Interviewer: How does a small helical binder grip a surface that mixes aromatic rings with positively charged side chains? That is the problem posed by this site on a PAC domain-containing protein from a Herpetosiphonaceae bacterium.

The target sequence is: MTTRGENAATPIVKGGWLYTDAASVQLDTPAWIAWLKGHTTFYLEAPEGTFTARQEKRWDGQFWYAYRRHQGKLHKAYLGKAEDITKERLLSVASKLTAKAGA

The 82-residue binder starts as: QSKIAFFKKAIAQFSREIQEAKENEDVDDLRMIRSSLIKLYYAIEKSEAGGSAAEKEEFKKIKKEVEELIREVERIIRKLLQ

Predicted structure:
């Protein structure tokens, strides 16, 4: 059992893997999609950039968005439904958010 | 009553999401919003069939609101892709 004060609560995606308190999950596998459907947030670390991902509820389903704060501005980009969130998609969106923050 | 309130809440949320997606110039987001709005339109239409006369008039009004949002999304996408 962990507390908020003792470790980072937000799971981290890096190097093609998701790292949680309980396990590591390889991206682009059924386990990754299943994890996305059951959780609400993760942090992406990549050379292309970083962002916090959040699952947001719409009346017809649940959709993931990427958020990046830069110099006080919050930048937002659509990621997709769980089954659309590949490693490639994550890196593409990380690049988009890095470009918006630099502009 | 509760269905109408539910649909109105969804419409208000989509209105906010459309403006955010427009500001972010996020065509992928706008395309998904459009798909969701189309599904919402048909959900309202299905509920209209079972409503009282007063409820049917309210459903017709909110269907028109959803149609307007769809057209707005289409206009924004067209402009972003030109």
């Amino acid at each position: 059992m962990t507390t908020r004060g003792e470790n980072a609560a937000t799971p981290i995606v890096k190097g093609g893997w998701l790292y949680t308190d309980a396990a590591s999950v390889q991206l682009d596998t059924p386990a990754w999609i299943a994890w996305l459907k059951g959780h609400t947030t993760f942090y992406l670390e990549a050379p292309e950039g970083t962002f916090t991902a959040r699952q947001e509820k719409r009346w017809d389903g649940q959709f993931w968005y990427a958020y990046r704060r830069h110099q006080g501005k919050l930048h937002k980009a659509y990621l997709g439904k769980a089954e659309d969130i590949t490693k490639e998609r994550l890196l593409s969106v990380a690049s988009k958010l890095t470009a918006k923050a630099g502009a | 009553q509760s269905k109408i309130a539910f649909f109105k809440k969804a419409i208000a949320q989509f209105s906010r999401e459309i403006q955010e997606a427009k500001e972010n110039e996020d065509v992928d987001d706008l395309r998904m919003i459009r798909s969701s709005l189309i599904k919402l339109y048909y959900a309202i239409e299905k509920s209209e069939a079972g409503g009282s006369a007063a409820e049917k008039e309210e459903f017709k009004k909110i269907k028109k609101e959803v149609e307007e949002l769809i057209r707005e999304v289409e206009r924004i996408i067209r402009k972003l892709l030109q």

Designer: The binder's first helix, a loop and its second helix face target strands bearing R58, F63, Y65, K76 and Y78, with W59 and D60 in a loop and R89 in a helix. All structures and outcomes here are model predictions, plausible but unconfirmed by measurement.

Interviewer: What does Q13Y do in the binder's first helix?

Designer: Predicted affinity decreases. Q13 has no stable contact with the target, while tyrosine lies against the target's R58 and hydrogen bonds to it. These added contacts don't explain the decline, and the starting design remains the parent.

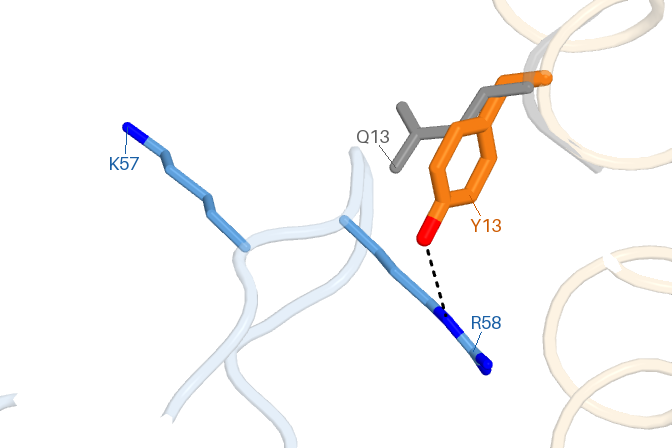
Q13Y near K57 and R58, with the old side chain gray, the new one orange and target residues blue. These views use one predicted model apiece and draw its polar contacts as dashes; some don't hold up in repeat predictions, and the text doesn't count them.

Interviewer: And E17Y, a turn further along?

Designer: This mutant is a better predicted binder and becomes the parent. E17 forms a salt bridge with the target's R58; tyrosine rests against that arginine instead, and the binder's D26 gains a salt bridge to the target's K96. A ring can cover an arginine's flat charged group, which may be worth more here than an exposed ion pair.

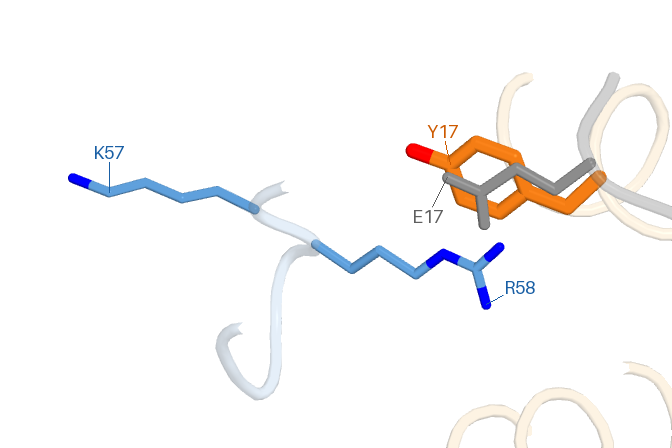
E17Y beside the target's K57 and R58.

Interviewer: What about D28I, in the second helix?

Designer: Predicted affinity decreases sharply. Isoleucine touches the target's Y78, but D28's salt bridge to the target's R89 disappears, as does the one from binder D26 to K96. Hydrophobic contact seems a poor exchange for those charge pairs.

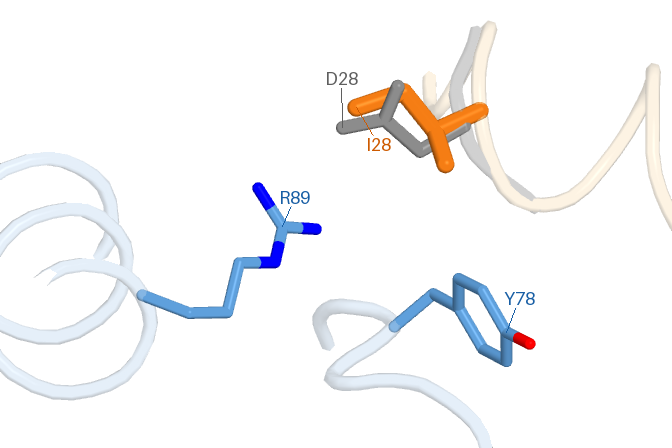
D28I with the target's Y78 and R89.

Interviewer: How does K22I fare in the first helix?

Designer: It is level with the parent by the score. Neither side chain engages the target consistently, and the swap is not kept.

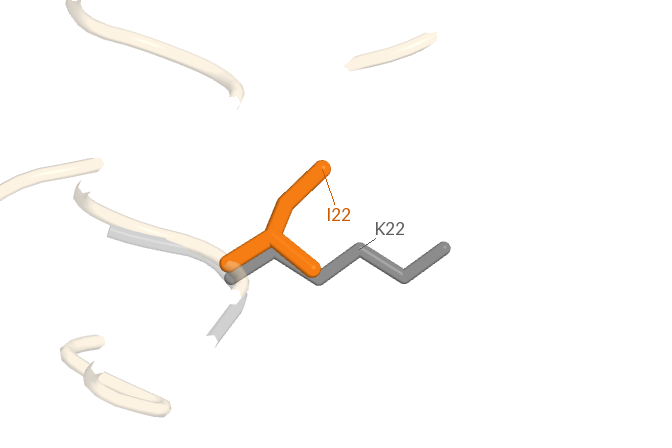
K22I, with no target residue close enough to draw.

Interviewer: What happens with D29Y in the second helix?

Designer: It is predicted to be very damaging. D29 forms a salt bridge with the target's R58, hydrogen bonds to Y65 and nestles against Y65 and Y78. Tyrosine still meets both rings but loses the polar bonds, which suggests that touching the rings is not enough.

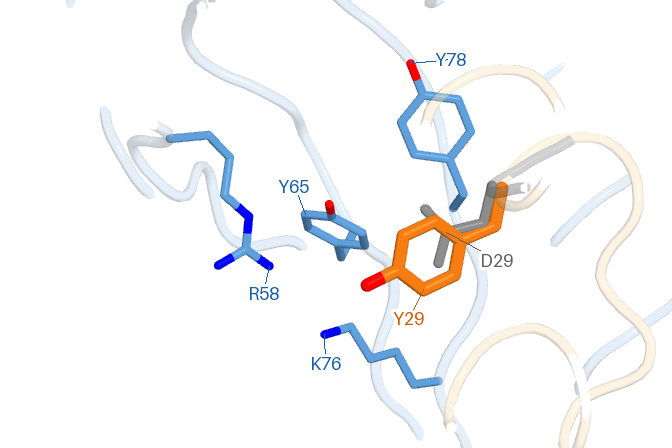
D29Y among the target's R58, Y65, K76 and Y78.

Interviewer: And D29H?

Designer: It is inferior by the score, though less severely than tyrosine. Histidine retains the ring contacts and the hydrogen bond to Y65, and the binder's A10 now reaches the target's W59, but the R58 salt bridge is gone. The saved hydrogen bond may soften the loss. Aspartate stays.

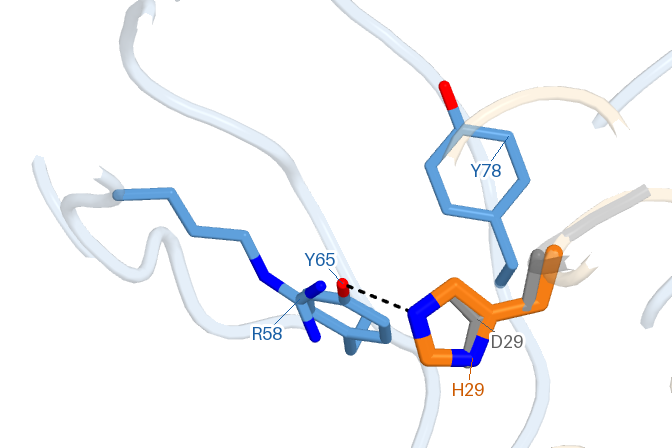
D29H with the target's R58, Y65 and Y78.

Interviewer: Further down that helix, what does S36I do?

Designer: Predicted affinity is essentially unchanged. Serine's hydrogen bond to the target's D60 gives way to nonpolar contact with W59 and F63, while the binder's K39 leaves W59. The gains and losses may cancel, and the parent keeps serine.

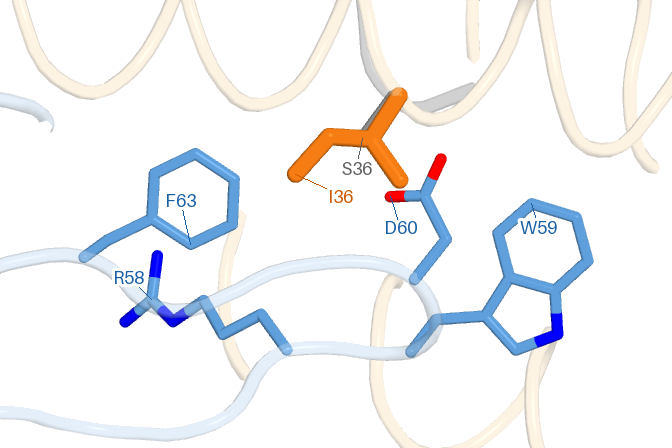
S36I near the target's R58, W59, D60 and F63.

Interviewer: What about Q1N, at the binder's N-terminus?

Designer: It is predicted to be tolerated, without benefit. Neither amide settles against the target, and Q1 stays.

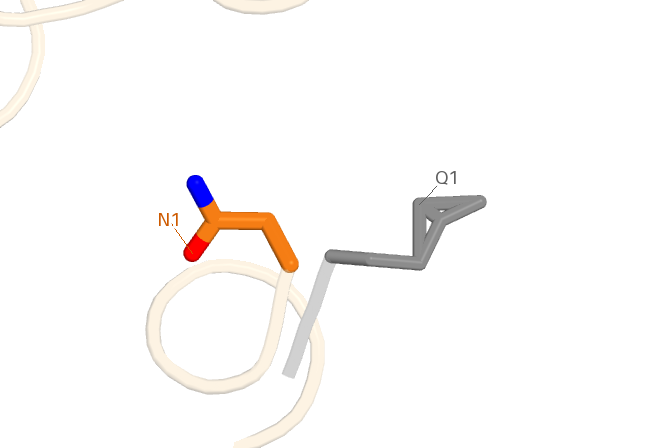
Q1N, with no target residue near enough to show.

Interviewer: And S47A in the second helix?

Designer: The mutant is about as good a predicted binder as the parent and is not adopted. Neither residue has a lasting target contact. The binder's A10 picks up the target's W59, to no evident advantage.

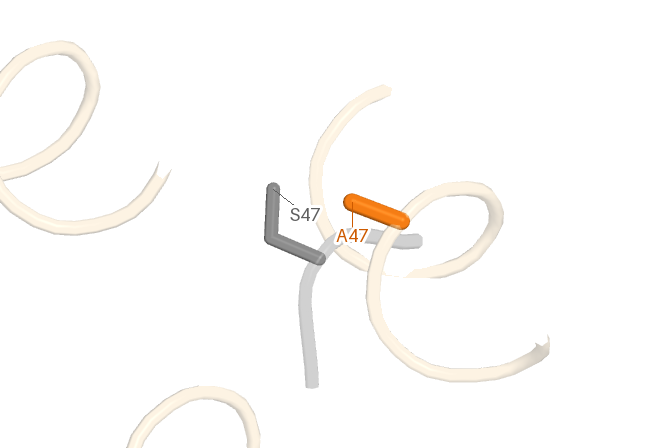
S47A, with no target residue within drawing range.

Interviewer: Back in the first helix, what does F14Q do?

Designer: Predicted affinity increases, and this becomes the parent, carrying E17Y with it. F14 presses against the target's W59, whereas glutamine only grazes it, and the binder's A10 comes into contact with the ring. Less bulk may let the tryptophan sit more comfortably. The A10 contact alone is an unlikely explanation, since it also appears with S47A.

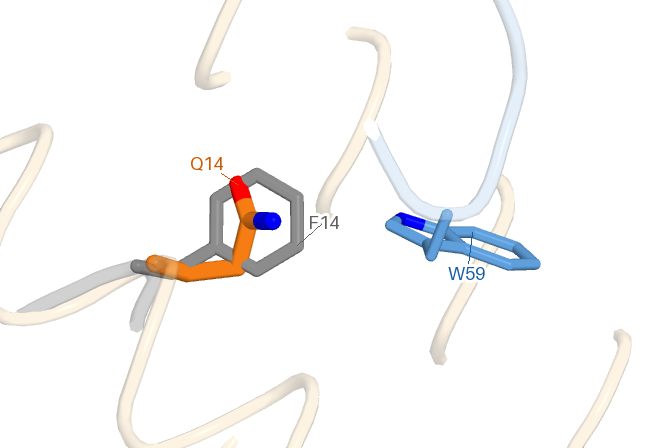
F14Q beside the target's W59.

Interviewer: How about F6Y, earlier in that helix?

Designer: It ties with the parent by the score. Phenylalanine leans on the target's W59, and tyrosine hardly reaches it, so close contact here seems dispensable. F6 is retained.

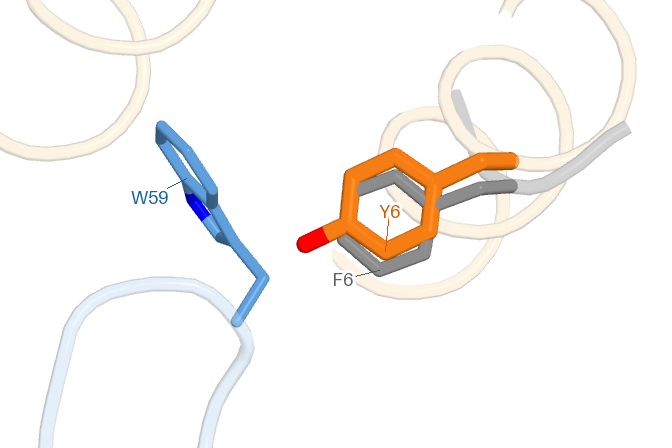
F6Y near the target's W59.

Interviewer: What does D28T do in the second helix?

Designer: It is a poorer predicted binder. Like isoleucine, threonine trades the salt bridge with the target's R89 for contact with Y78. Elsewhere, the binder's Q13 gains contact with R58 and hydrogen bonds to the backbone of K57 and W59, binder E20 no longer lies against K76, and binder K39 moves away from the like-charged K81. Both swaps at 28 lose the R89 pairing, so the negative charge probably matters.

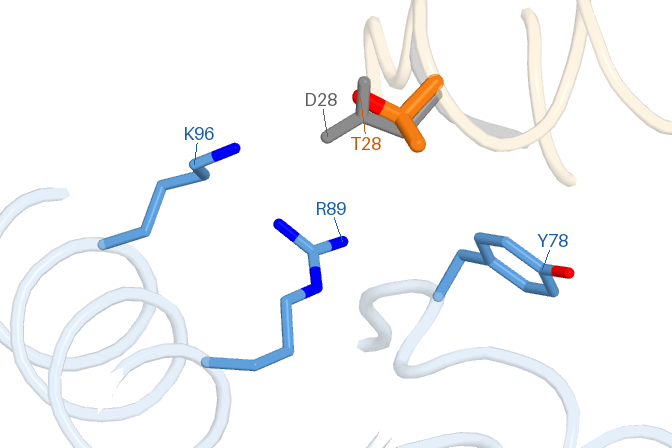
D28T with the target's Y78, R89 and K96.

Interviewer: And Q14R in the first helix?

Designer: It is far inferior by the score. Arginine lies against the target's W59, which glutamine merely brushes. The binder's F6 and A10 lose that ring while Y17 gains it; binder E20 and D29 gain salt bridges to R58, and E20 stops resting on K76. Taken with phenylalanine, this suggests that a large side chain at 14 disturbs the fit around W59, and extra positive charge on this basic surface may add to the cost.

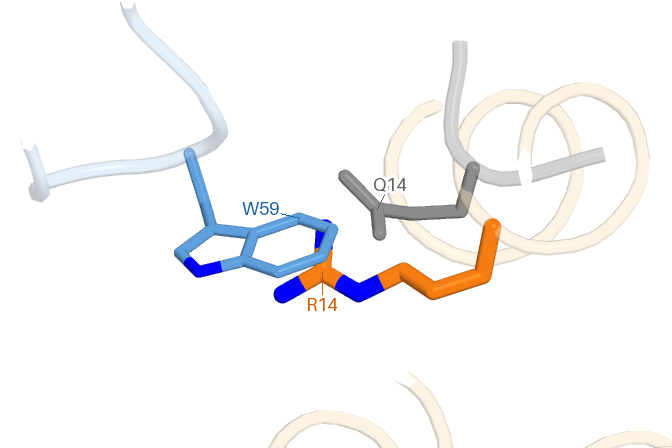
Q14R beside the target's W59.

Interviewer: What about Y17F, a turn away?

Designer: Predicted affinity holds steady. Both rings lie against the target's R58, implying that the ring does the work and the hydroxyl is optional. Tyrosine stays.

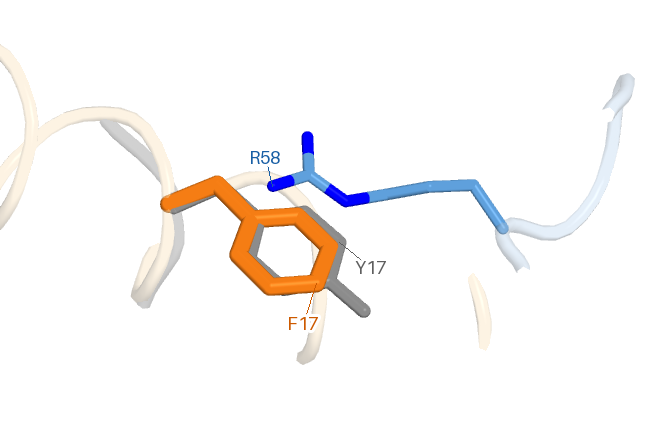
Y17F with the target's R58.

Interviewer: How does A43G fare in the second helix?

Designer: It is predicted to be tolerated, but is not carried forward. Alanine's methyl touches the target's W59 and glycine has no regular contact, so that touch apparently contributes little.

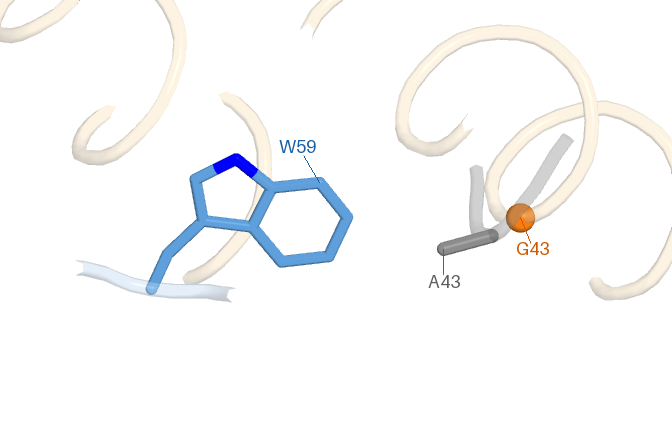
A43G near the target's W59.

Interviewer: And L40I, a turn earlier?

Designer: Predicted affinity decreases. Both isomers contact the target's W59, but with isoleucine the binder's K39 and A43 lose the ring and F7 gains it. Binder D28 also meets Y78, D29 pairs with R58, and K39 moves away from K81, without rescuing the mutant. Branching nearer the backbone may shift how the helix seats against the tryptophan.

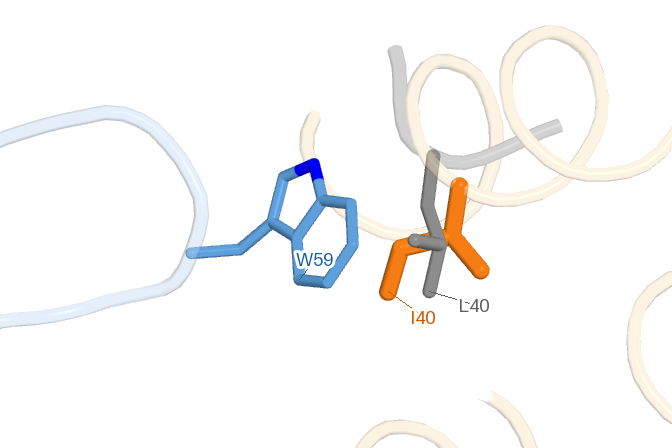
L40I beside the target's W59.

Interviewer: What does E20R do in the first helix?

Designer: It is predicted to be damaging. E20 lies along the target's K76 and forms a salt bridge with it. Arginine instead pairs with the target's E56 and touches Y65, while the binder's Q14 closes on W59. The new salt bridge apparently cannot replace the old one, perhaps because it brings a positive charge near K76.

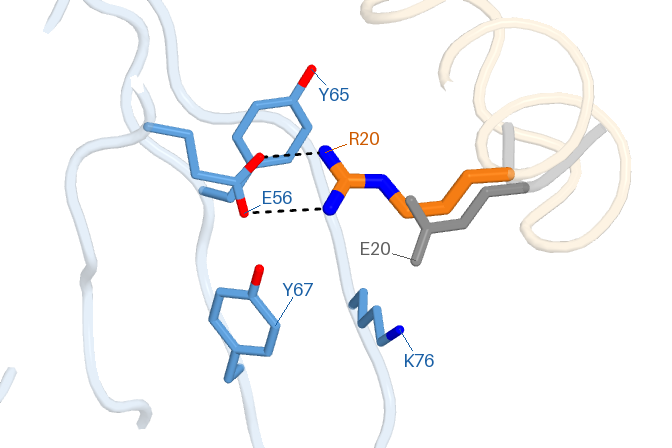
E20R among the target's E56, Y65, Y67 and K76.

Interviewer: And K39R in the second helix?

Designer: The mutant is neither a better nor a poorer predicted binder. Lysine contacts the target's W59 but sits near the positive K81. Arginine keeps the ring contact and forms a salt bridge with D60. That looks attractive, so the contacts don't explain the flat result. Lysine stays.

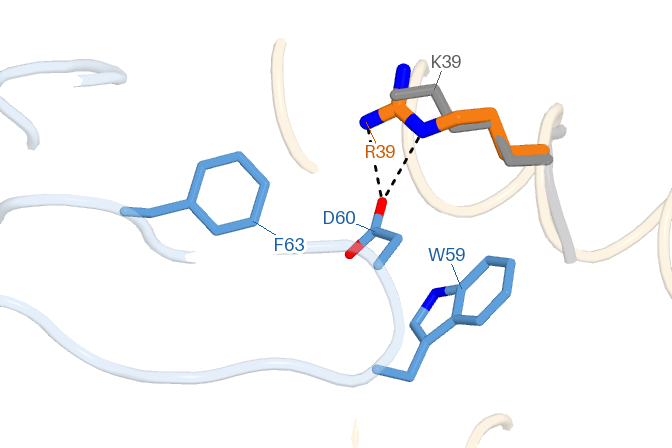
K39R with the target's W59, D60 and F63.

Interviewer: Which design comes out best overall?

Designer: The one carrying E17Y and F14Q. It is far superior to the start by the score, and its interface is predicted with confidence.

Its sequence is: QSKIAFFKKAIAQQSRYIQEAKENEDVDDLRMIRSSLIKLYYAIEKSEAGGSAAEKEEFKKIKKEVEELIREVERIIRKLLQ

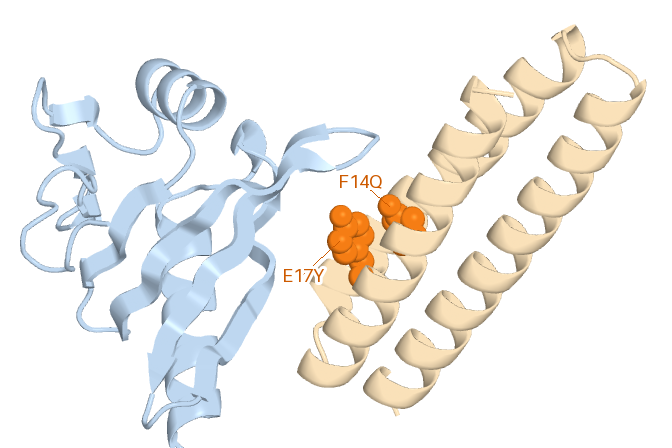
The final complex, with the target pale blue, the binder pale orange and the side chains changed by F14Q and E17Y as orange spheres.

Interviewer: What does this target want from a binder?

Designer: The predictions favor acidic residues at binder positions 20 and 28, paired with the target's K76 and R89, and aspartate at 29, hydrogen bonded to Y65 and tucked against Y78. They favor an aromatic ring at 17 against R58, with tyrosine and phenylalanine about equal. Around the target's W59, they prefer glutamine at binder position 14 and leucine at 40, while 6, 36, 39 and 43 accept the swaps tried. The binder's M32 against F63 and Y78, and the hydrogen bonds from N24 and D26 to the target's backbone, persist but are untested.

They argue against giving up the acids at 20, 28 and 29, and against a bulky residue at 14, tyrosine at 13 or isoleucine at 40. An added contact does not by itself raise predicted affinity, so each should be weighed against what it displaces.